# Minibinder design against a DUF411 domain-containing protein from Rhizobiaceae

Target sequence: MKPSVSLSALCLLLTAVTAEASDEVRKIEVFKTQTCACCVAWIARLEKAGFSVEAQDMQAADLIIMKQELGMPADLVSCHTGLVDGYVIEGHVPPEDIRRLLVSGERAIGLAVAGMPIGSPGMEYGSRRDAFDVELVREDGSTAVFASYDERR

Starting minibinder: QKVYAELFAKALKEFKEMLEKRPKLSKEAKRVFELFKELQEKNGGDLRVNLMMLKQTIKEFKKEQ

Computed backbone of the complex, before any changes:
């Protein structure tokens, strides 16, 4: 009988042939208050990066409750909350970091950028940028730095 | 900033007074007040964002009958 090694190699090649040619545009649901201008600007950055965005306005009271129920730590809360492929995306997260998480498929609640750092996506005012981190929010609510963006004067 | 912390505390006091004057306000209103109180007590997050959310929340509950 042929050794299982050559059968395993053939199975790996067969899985490579089944390329993901139909990888669809990722849809992000964004929850925000009606009048949030920086939320709208962030959505525009997501769309430019190739995401499909469905925005839903909600009352601020409902939004803060939803963030808590989704497991977002209080110190990472921002103006809007995104949902994509079961991940929570809190605040002005760069689209490239969202895509990196989606490709990794790692277990987590999601990503967060606390507040509204100047120069983060949707907060571009000139060339200035506050230093900020993108935090990976783990299932137990602990965090780790997922990406860091240096201050720019 | 110290200014945002002072404005947040003032807004939270207004919310508390509103809850005390309107005993028919929902359990949701009380739950939301406790969430904002927790944000203040932990000194966590961005005070600008937290103040914006708190002010909008108060406005929303003022419109309830």
């Amino acid at each position: 009988m042929k050794p299982s090694v050559s059968l395993s190699a053939l199975c790996l090649l067969l899985t490579a042939v089944t390329a993901e040619a139909s990888d669809e545009v990722r849809k992000i649901e964004v929850f925000k208050t009606q009048t949030c201008a920086c939320c709208v600007a962030w959505i525009a950055r997501l769309e430019k990066a190739g995401f499909s965005v469905e925005a839903q306005d909600m009352q601020a009271a409902d939004l803060i409750i939803m963030k808590q129920e989704l497991g977002m730590p209080a110190d990472l809360v921002s103006c809007h909350t995104g949902l994509v492929d079961g991940y929570v995306i809190e605040g002005h997260v760069p689209p490239e970091d969202i895509r990196r998480l989606l490709v990794s498929g790692e277990r987590a609640i999601g990503l967060a950028v606390a507040g509204m750092p100047i120069g983060s996506p949707g907060m571009e005012y000139g060339s200035r940028r506050d230093a900020f981190d993108v935090e990976l929010v783990r299932e137990d609510g602990s965090t780790a730095v997922f990406a860091s963006y240096d201050e720019r004067r | 900033q110290k200014v945002y912390a002072e404005l947040f505390a003032k807004a939270l006091k207004e919310f508390k007074e509103m809850l005390e004057k309107r005993p028919k306000l929902s359990k949701e209103a009380k739950r939301v007040f406790e969430l904002f109180k927790e944000l203040q007590e932990k000194n966590g997050g961005d005070l600008r964002v937290n103040l914006m959310m708190l002010k909008q929340t108060i406005k929303e509950f003022k419109k309830e009958q």

All structures here were computed, and the effects on binding are predictions from those modelled interfaces, not measurements.

## The target's Gly115–Met116 loop

Predicted affinity after D46E + V49G + Q56R stood below that of the parent, here the starting design, so the candidate was set aside. In the parent, the binder's loop residue Asp46 had rested on the target's Gly115. On binder helix 3, Val49 had met the target's Ser78, Gly115 and Met116, and Gln56 its Ala60. The candidate could not be placed reliably on the target. Glycine removes a side chain and tends to destabilize a helix, making V49G a plausible cause, though it was never tested alone.

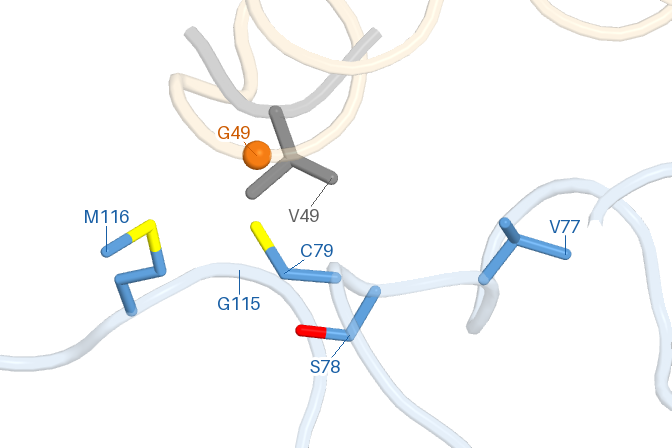
The binder's V49G beside target Ser78, Gly115 and Met116, with the old side chain in gray, the new one in orange and target residues in blue. Dashes in these pictures mark polar contacts in a single prediction; the text counts only contacts that most of the models share.

Introduced into the same parent, R31Q + D46N + V49I was a predicted setback for binding and was dropped. Arg31, on binder helix 2, had formed a hydrogen bond with the target's Gln68 and a salt bridge with its Glu69, which neutral glutamine cannot reproduce in full. The other substitutions removed a charge and added bulk beside target Gly115. With no dependable model of the complex, these effects could not be separated.

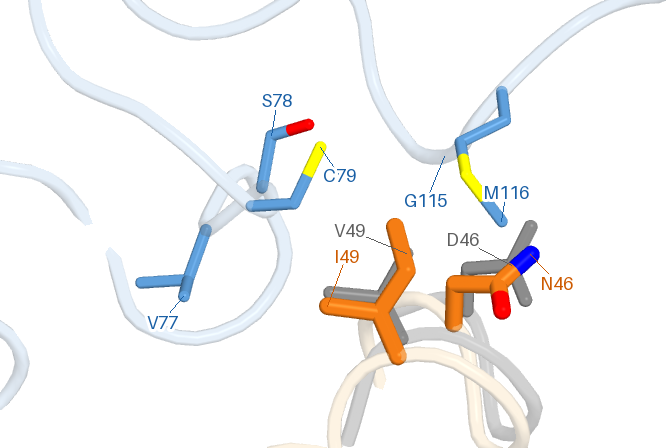
V49I and D46N in the binder, with target Ser78, Gly115 and Met116.

As a result of E28N + R48V + T57L, predicted affinity was lost, and the parent stayed. The binder's Glu28 had lain against target Ile65, near the like-charged Asp62, while its Thr57 only grazed Ala60 and Ala61. Binder Arg48 had leaned on target Met116 and hydrogen-bonded to its backbone, a bond that valine's side chain cannot make. That loss may have outweighed any relief of charge repulsion, but the candidate's position was too uncertain to tell.

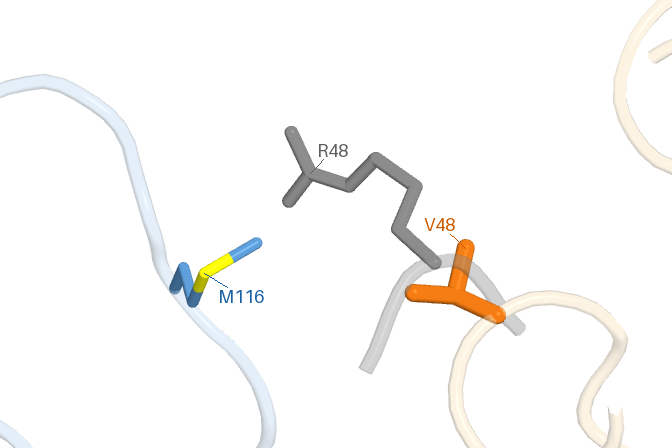
The binder's R48V next to target Met116, with the candidate laid onto the parent's pose.

## Helix 3 and the target's Ala60–Ala61 patch

With T57V, predicted affinity stood above that of the parent, and this candidate became the new parent. Valine has nearly the shape of threonine, with a methyl group in place of the hydroxyl. Where binder Thr57 had only brushed the target's Ala60 and Ala61, Val57 packed against both, and binder Met52 and Met53 also reached target Cys79. The alanine side chains offer a hydroxyl no partner, so a small, wholly nonpolar residue probably suited them better.

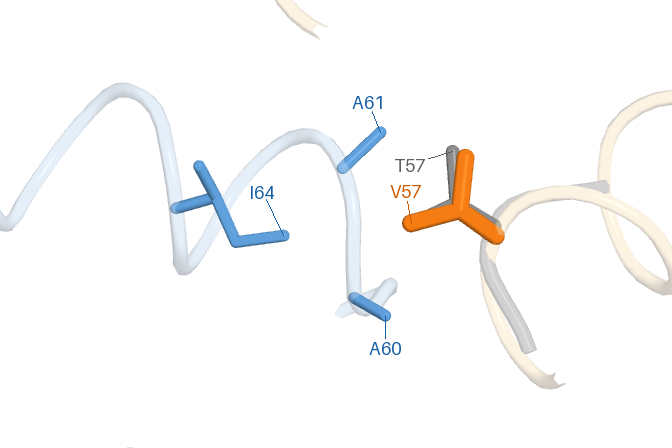
The binder's T57V with target Ala60, Ala61 and Ile64.

L39M + M52L + E60A was a large predicted setback for binding and was not kept. In the parent, binder Leu39 had touched target Ala74, and binder Met52 had lain on Cys79 and Met116. The binder's Glu60 had packed against target Gln59 and Ala60 while hydrogen-bonding to the backbone of Ala60 and Ala61. No convincing complex emerged. The leucine and methionine exchanges preserved nonpolar character, whereas alanine removed the hydrogen-bonding group altogether, making it the likeliest suspect.

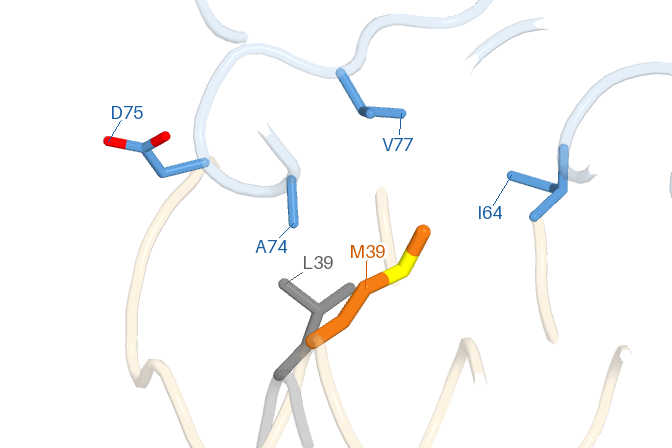
The binder's L39M with target Ile64, Ala74, Asp75 and Val77.

As a result of A5S + E14L + V57A, much predicted affinity was lost, and the parent was retained. Ala5 and Glu14, on binder helix 1, had made no consistent contact with the target, whereas Val57 had covered its Ala60 and Ala61. The binding mode became uncertain. Alanine may have been too small to fill that space, although the helix 1 substitutions could also have affected the binder's fold.

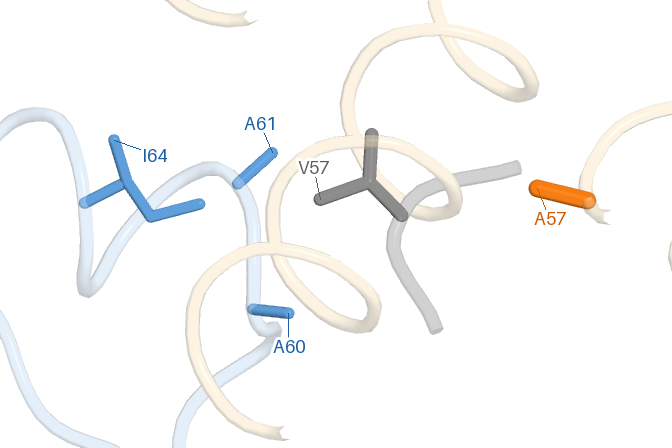
The binder's V57A near target Ala60, Ala61 and Ile64, with the candidate superimposed on the parent's pose.

## Along helices 2 and 3

Modelled affinity after V32L + F36L + L39F stood far below that of the parent, and the candidate was discarded. These helix 2 residues had formed a nonpolar strip, with binder Val32 on target Ala61 and Ile65, Phe36 on target Ile64, and Leu39 on target Ala74. All the replacements were hydrophobic, yet the complex could no longer be modelled with confidence. Side-chain shape therefore seemed to matter somewhere along the strip.

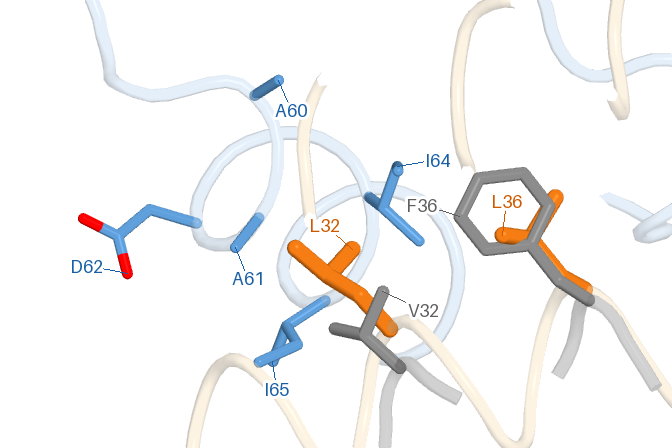
V32L and F36L in the binder near target Ala61, Ile64 and Ile65, with the candidate overlaid on the parent's pose.

Introduced alone, R48L was a large setback for predicted binding and was rejected. The binder's Arg48 had only lightly touched target Met116 in this parent, yet the leucine candidate found no reliable placement. So faint a contact did not explain the size of the effect. Arginine's reach or charge may have mattered in a way the contacts did not show.

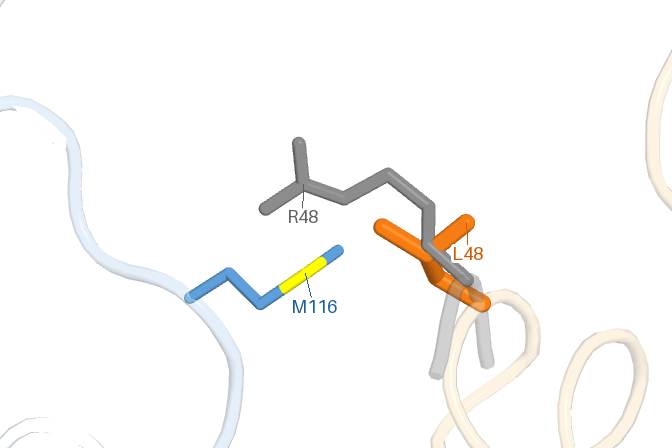
The binder's R48L beside target Met116, with the candidate set onto the parent's pose.

As a result of E60N, predicted affinity fell steeply, leaving the parent in place. The binder's Glu60 had hydrogen-bonded to the backbone of Ala60 and Ala61, at the start of a target helix, where exposed amide groups typically favor a carboxylate. Asparagine is shorter and uncharged, and its complex was poorly defined. This single substitution suggested that glutamate's length, charge or both helped anchor the binder.

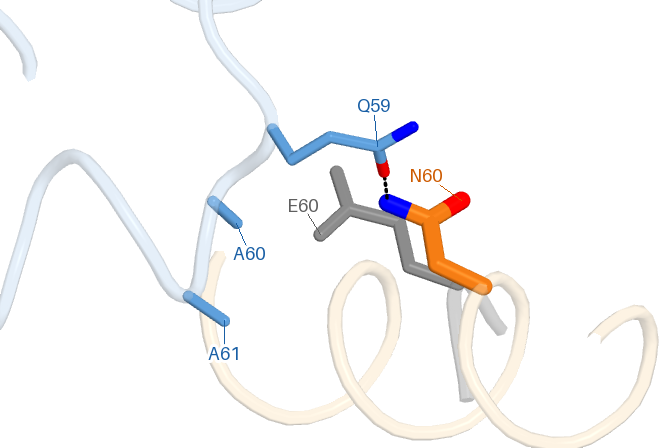
The binder's E60N with target Gln59, Ala60 and Ala61.

Computed affinity after I58V stood above that of the parent, and the substitution was carried forward. Neither Ile58 nor Val58, on binder helix 3, made a persistent contact with the target, so the contacts offered no explanation. The smaller side chain may have adjusted packing within the binder.

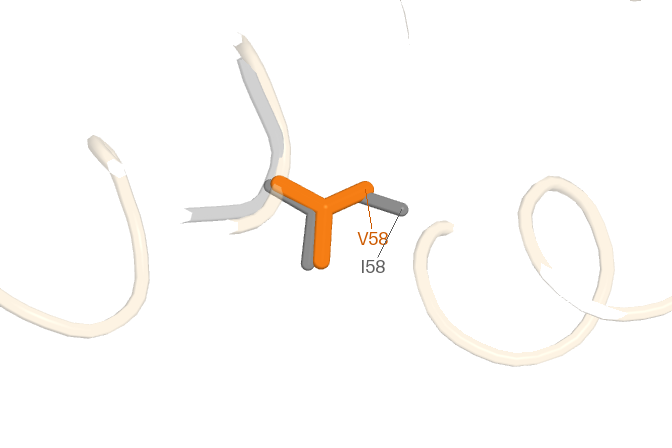
The binder's I58V, with no target residue close enough to be drawn.

Introduced into the new parent, R31E + R48V + E60H was a major predicted setback and went no further. Binder Arg31 had touched target Ile65 and paired with Glu69, so glutamate put a like charge where an opposite one had been. The candidate also replaced the arginine on target Met116 and the glutamate bonded to target Ala60's backbone, both already sensitive to single substitutions. It gave no trustworthy pose, and any of these changes could have contributed.

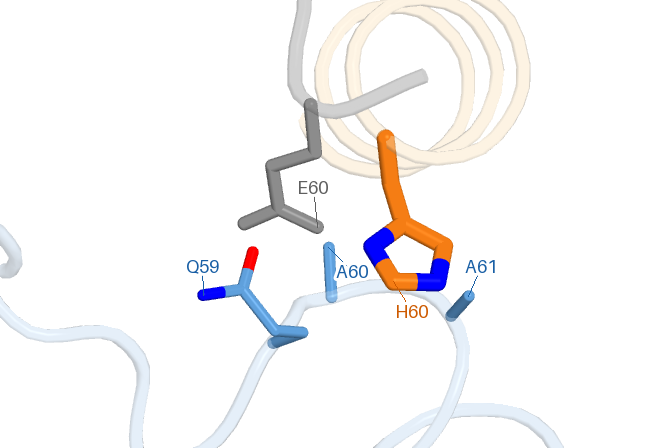
The binder's E60H with target Gln59, Ala60 and Ala61.

## Around the target's Asp62–Gln68 stretch and beyond

As a result of E28Q + D46E + R48K, a great deal of predicted affinity was lost, and the parent stayed. Some local changes looked favorable: binder Gln28 hydrogen-bonded to target Asp62 in place of a like-charge encounter, and binder Glu46 reached target Ala114 as well as Gly115. However, Lys48 did not keep arginine's contact with target Met116. Binder Val32 also left target Ile64, and binder Met52 left Cys79. The lost packing may have outweighed the new bond, and retaining a positive charge at position 48 was not enough in this combination.

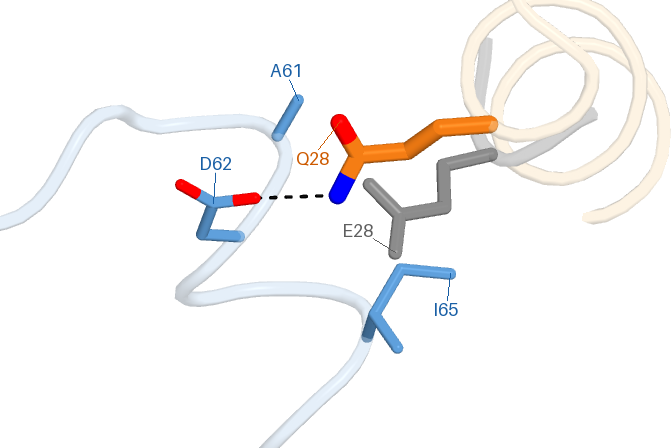
The binder's E28Q with target Ala61, Asp62 and Ile65.

Predicted affinity after K16E + E28A + V32I stood far above that of the parent, and all three substitutions were adopted. Binder Ala28 made no steady contact but removed the negative charge near target Asp62. Ile32 met the same target residues as valine had, Ala61, Ile64 and Ile65, with a slightly larger side chain that kept valine's branching near the backbone. Position 16, on helix 1, remained out of contact. Less repulsion and fuller packing were plausible reasons, though neither was isolated. The gain came despite the loss of binder Arg31's salt bridge to Glu69, Leu35's contact with Gln68 and Met52's with Cys79.

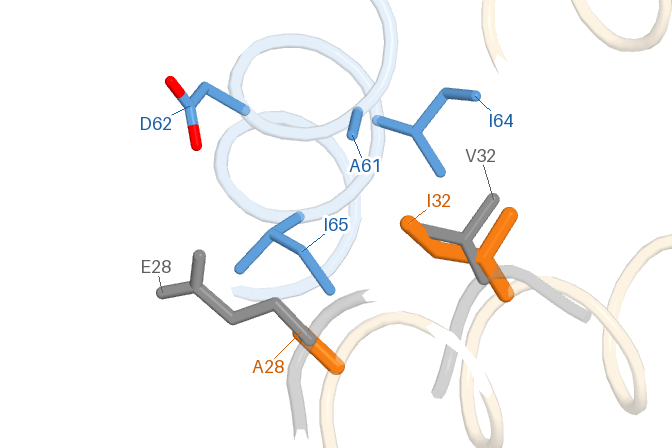
V32I and E28A in the binder, with target Ala61, Asp62, Ile64 and Ile65.

Introduced into this parent, L35V was a setback for modelled binding and was not retained. Binder Leu35 had skimmed the target's Ile64, Gln68 and Ala74, while the shorter valine skimmed only Gln68 and Ala74. Binder Arg31 regained its salt bridge to target Glu69, but binder Val57 lost its packing on Ala61. Reduced nonpolar coverage apparently cost more than the ion pair returned.

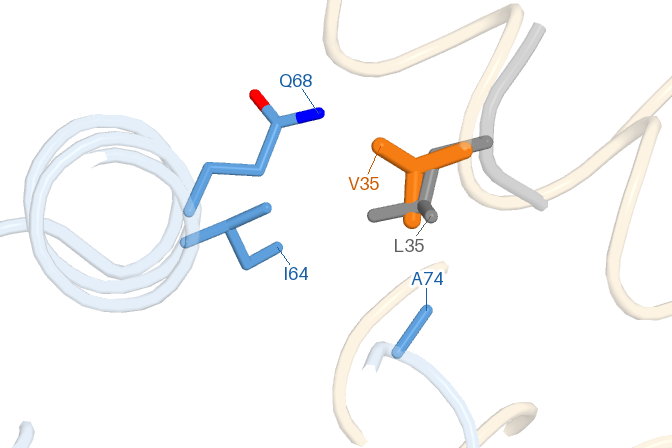
The binder's L35V with target Ile64, Gln68 and Ala74.

As a result of K21S, predicted affinity dropped sharply, and the parent was kept. Position 21, on binder helix 1, had no lasting target contact with either residue, and the only contact change was a gain, binder Met53 on target Cys79. The contacts did not account for the drop. Serine's weaker preference for helices was one possible cause.

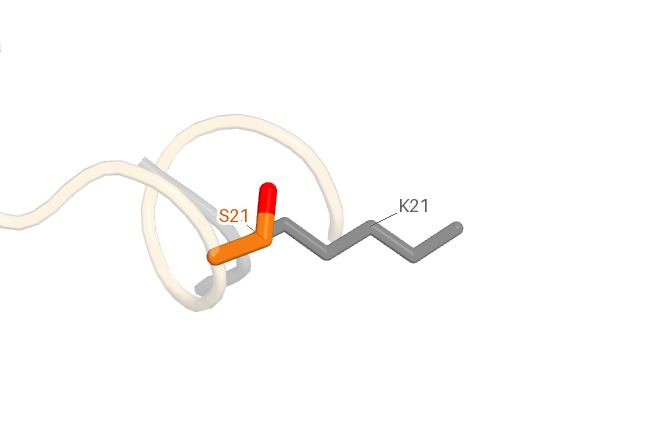
The binder's K21S, with no target residue near enough to be shown.

Expected affinity after L35I + F36Y + K59E stood above that of the parent, and the candidate replaced it. Binder Ile35 kept leucine's light contacts with target Ile64, Gln68 and Ala74, and Tyr36 kept an aromatic ring on Ile64. Position 59, on helix 3, stayed clear of the target. The new interaction appeared elsewhere, as binder Gln56 packed against and hydrogen-bonded to target Thr33. A small shift in the binder's seating may have helped, but no single substitution could be credited.

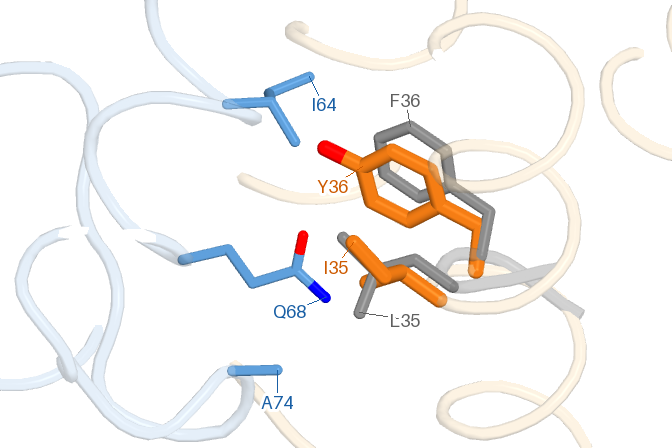
L35I and F36Y in the binder, with target Ile64, Gln68 and Ala74.

## The resulting complex

The best design carried K16E + E28A + V32I + L35I + F36Y + T57V + I58V + K59E. It had a confidently modelled interface and was predicted to bind far better than the starting design.

Final minibinder: QKVYAELFAKALKEFEEMLEKRPKLSKAAKRIFEIYKELQEKNGGDLRVNLMMLKQVVEEFKKEQ

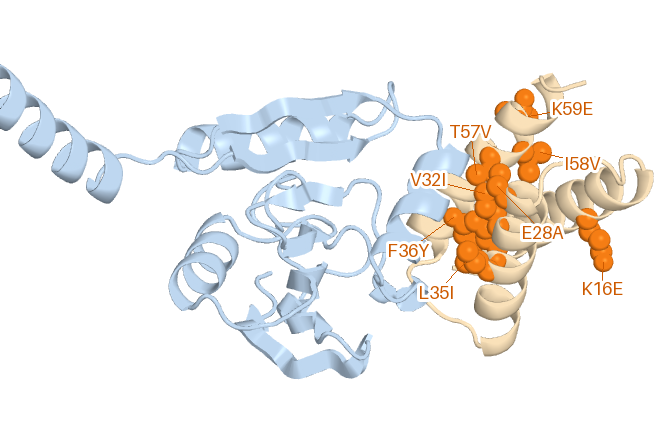
The whole final complex, with the target in pale blue, the binder in pale orange and side chains that differ from the start as orange spheres.

## What this target wants from a binder

The predictions favored close nonpolar packing on the target's Ala60, Ala61, Ile64 and Ile65. Valine suited binder position 57, and the best design added Ile32, an aromatic ring at 36, Met53 and Phe61. Position 35 fared better with leucine than valine, and isoleucine was accommodated. On the adjoining surface, binder Leu39 met target Ala74, while Asp46, Arg48, Val49 and Met52 covered the Gly115–Met116 loop.

Among polar residues, the clearest predicted preferences were glutamate at binder position 60, against the backbone of target Ala60 and Ala61, and arginine at 48, beside Met116. Every candidate that replaced either did worse. Binder Arg31 bonded to target Gln68 and Glu69 in the final model, although its salt bridge came and went without tracking the outcomes, and binder Gln56 bonded to target Thr33. A small neutral residue at binder position 28, near target Asp62, belonged to the most favorable combination.

The predictions argued against shrinking the nonpolar side chains at binder positions 35 and 57, treating hydrophobic residues on helix 2 as interchangeable, or trading packing for a new polar bond. They also discouraged treating residues outside the interface as free to change, since the models preferred valine to isoleucine at binder position 58 and strongly preferred lysine to serine at 21.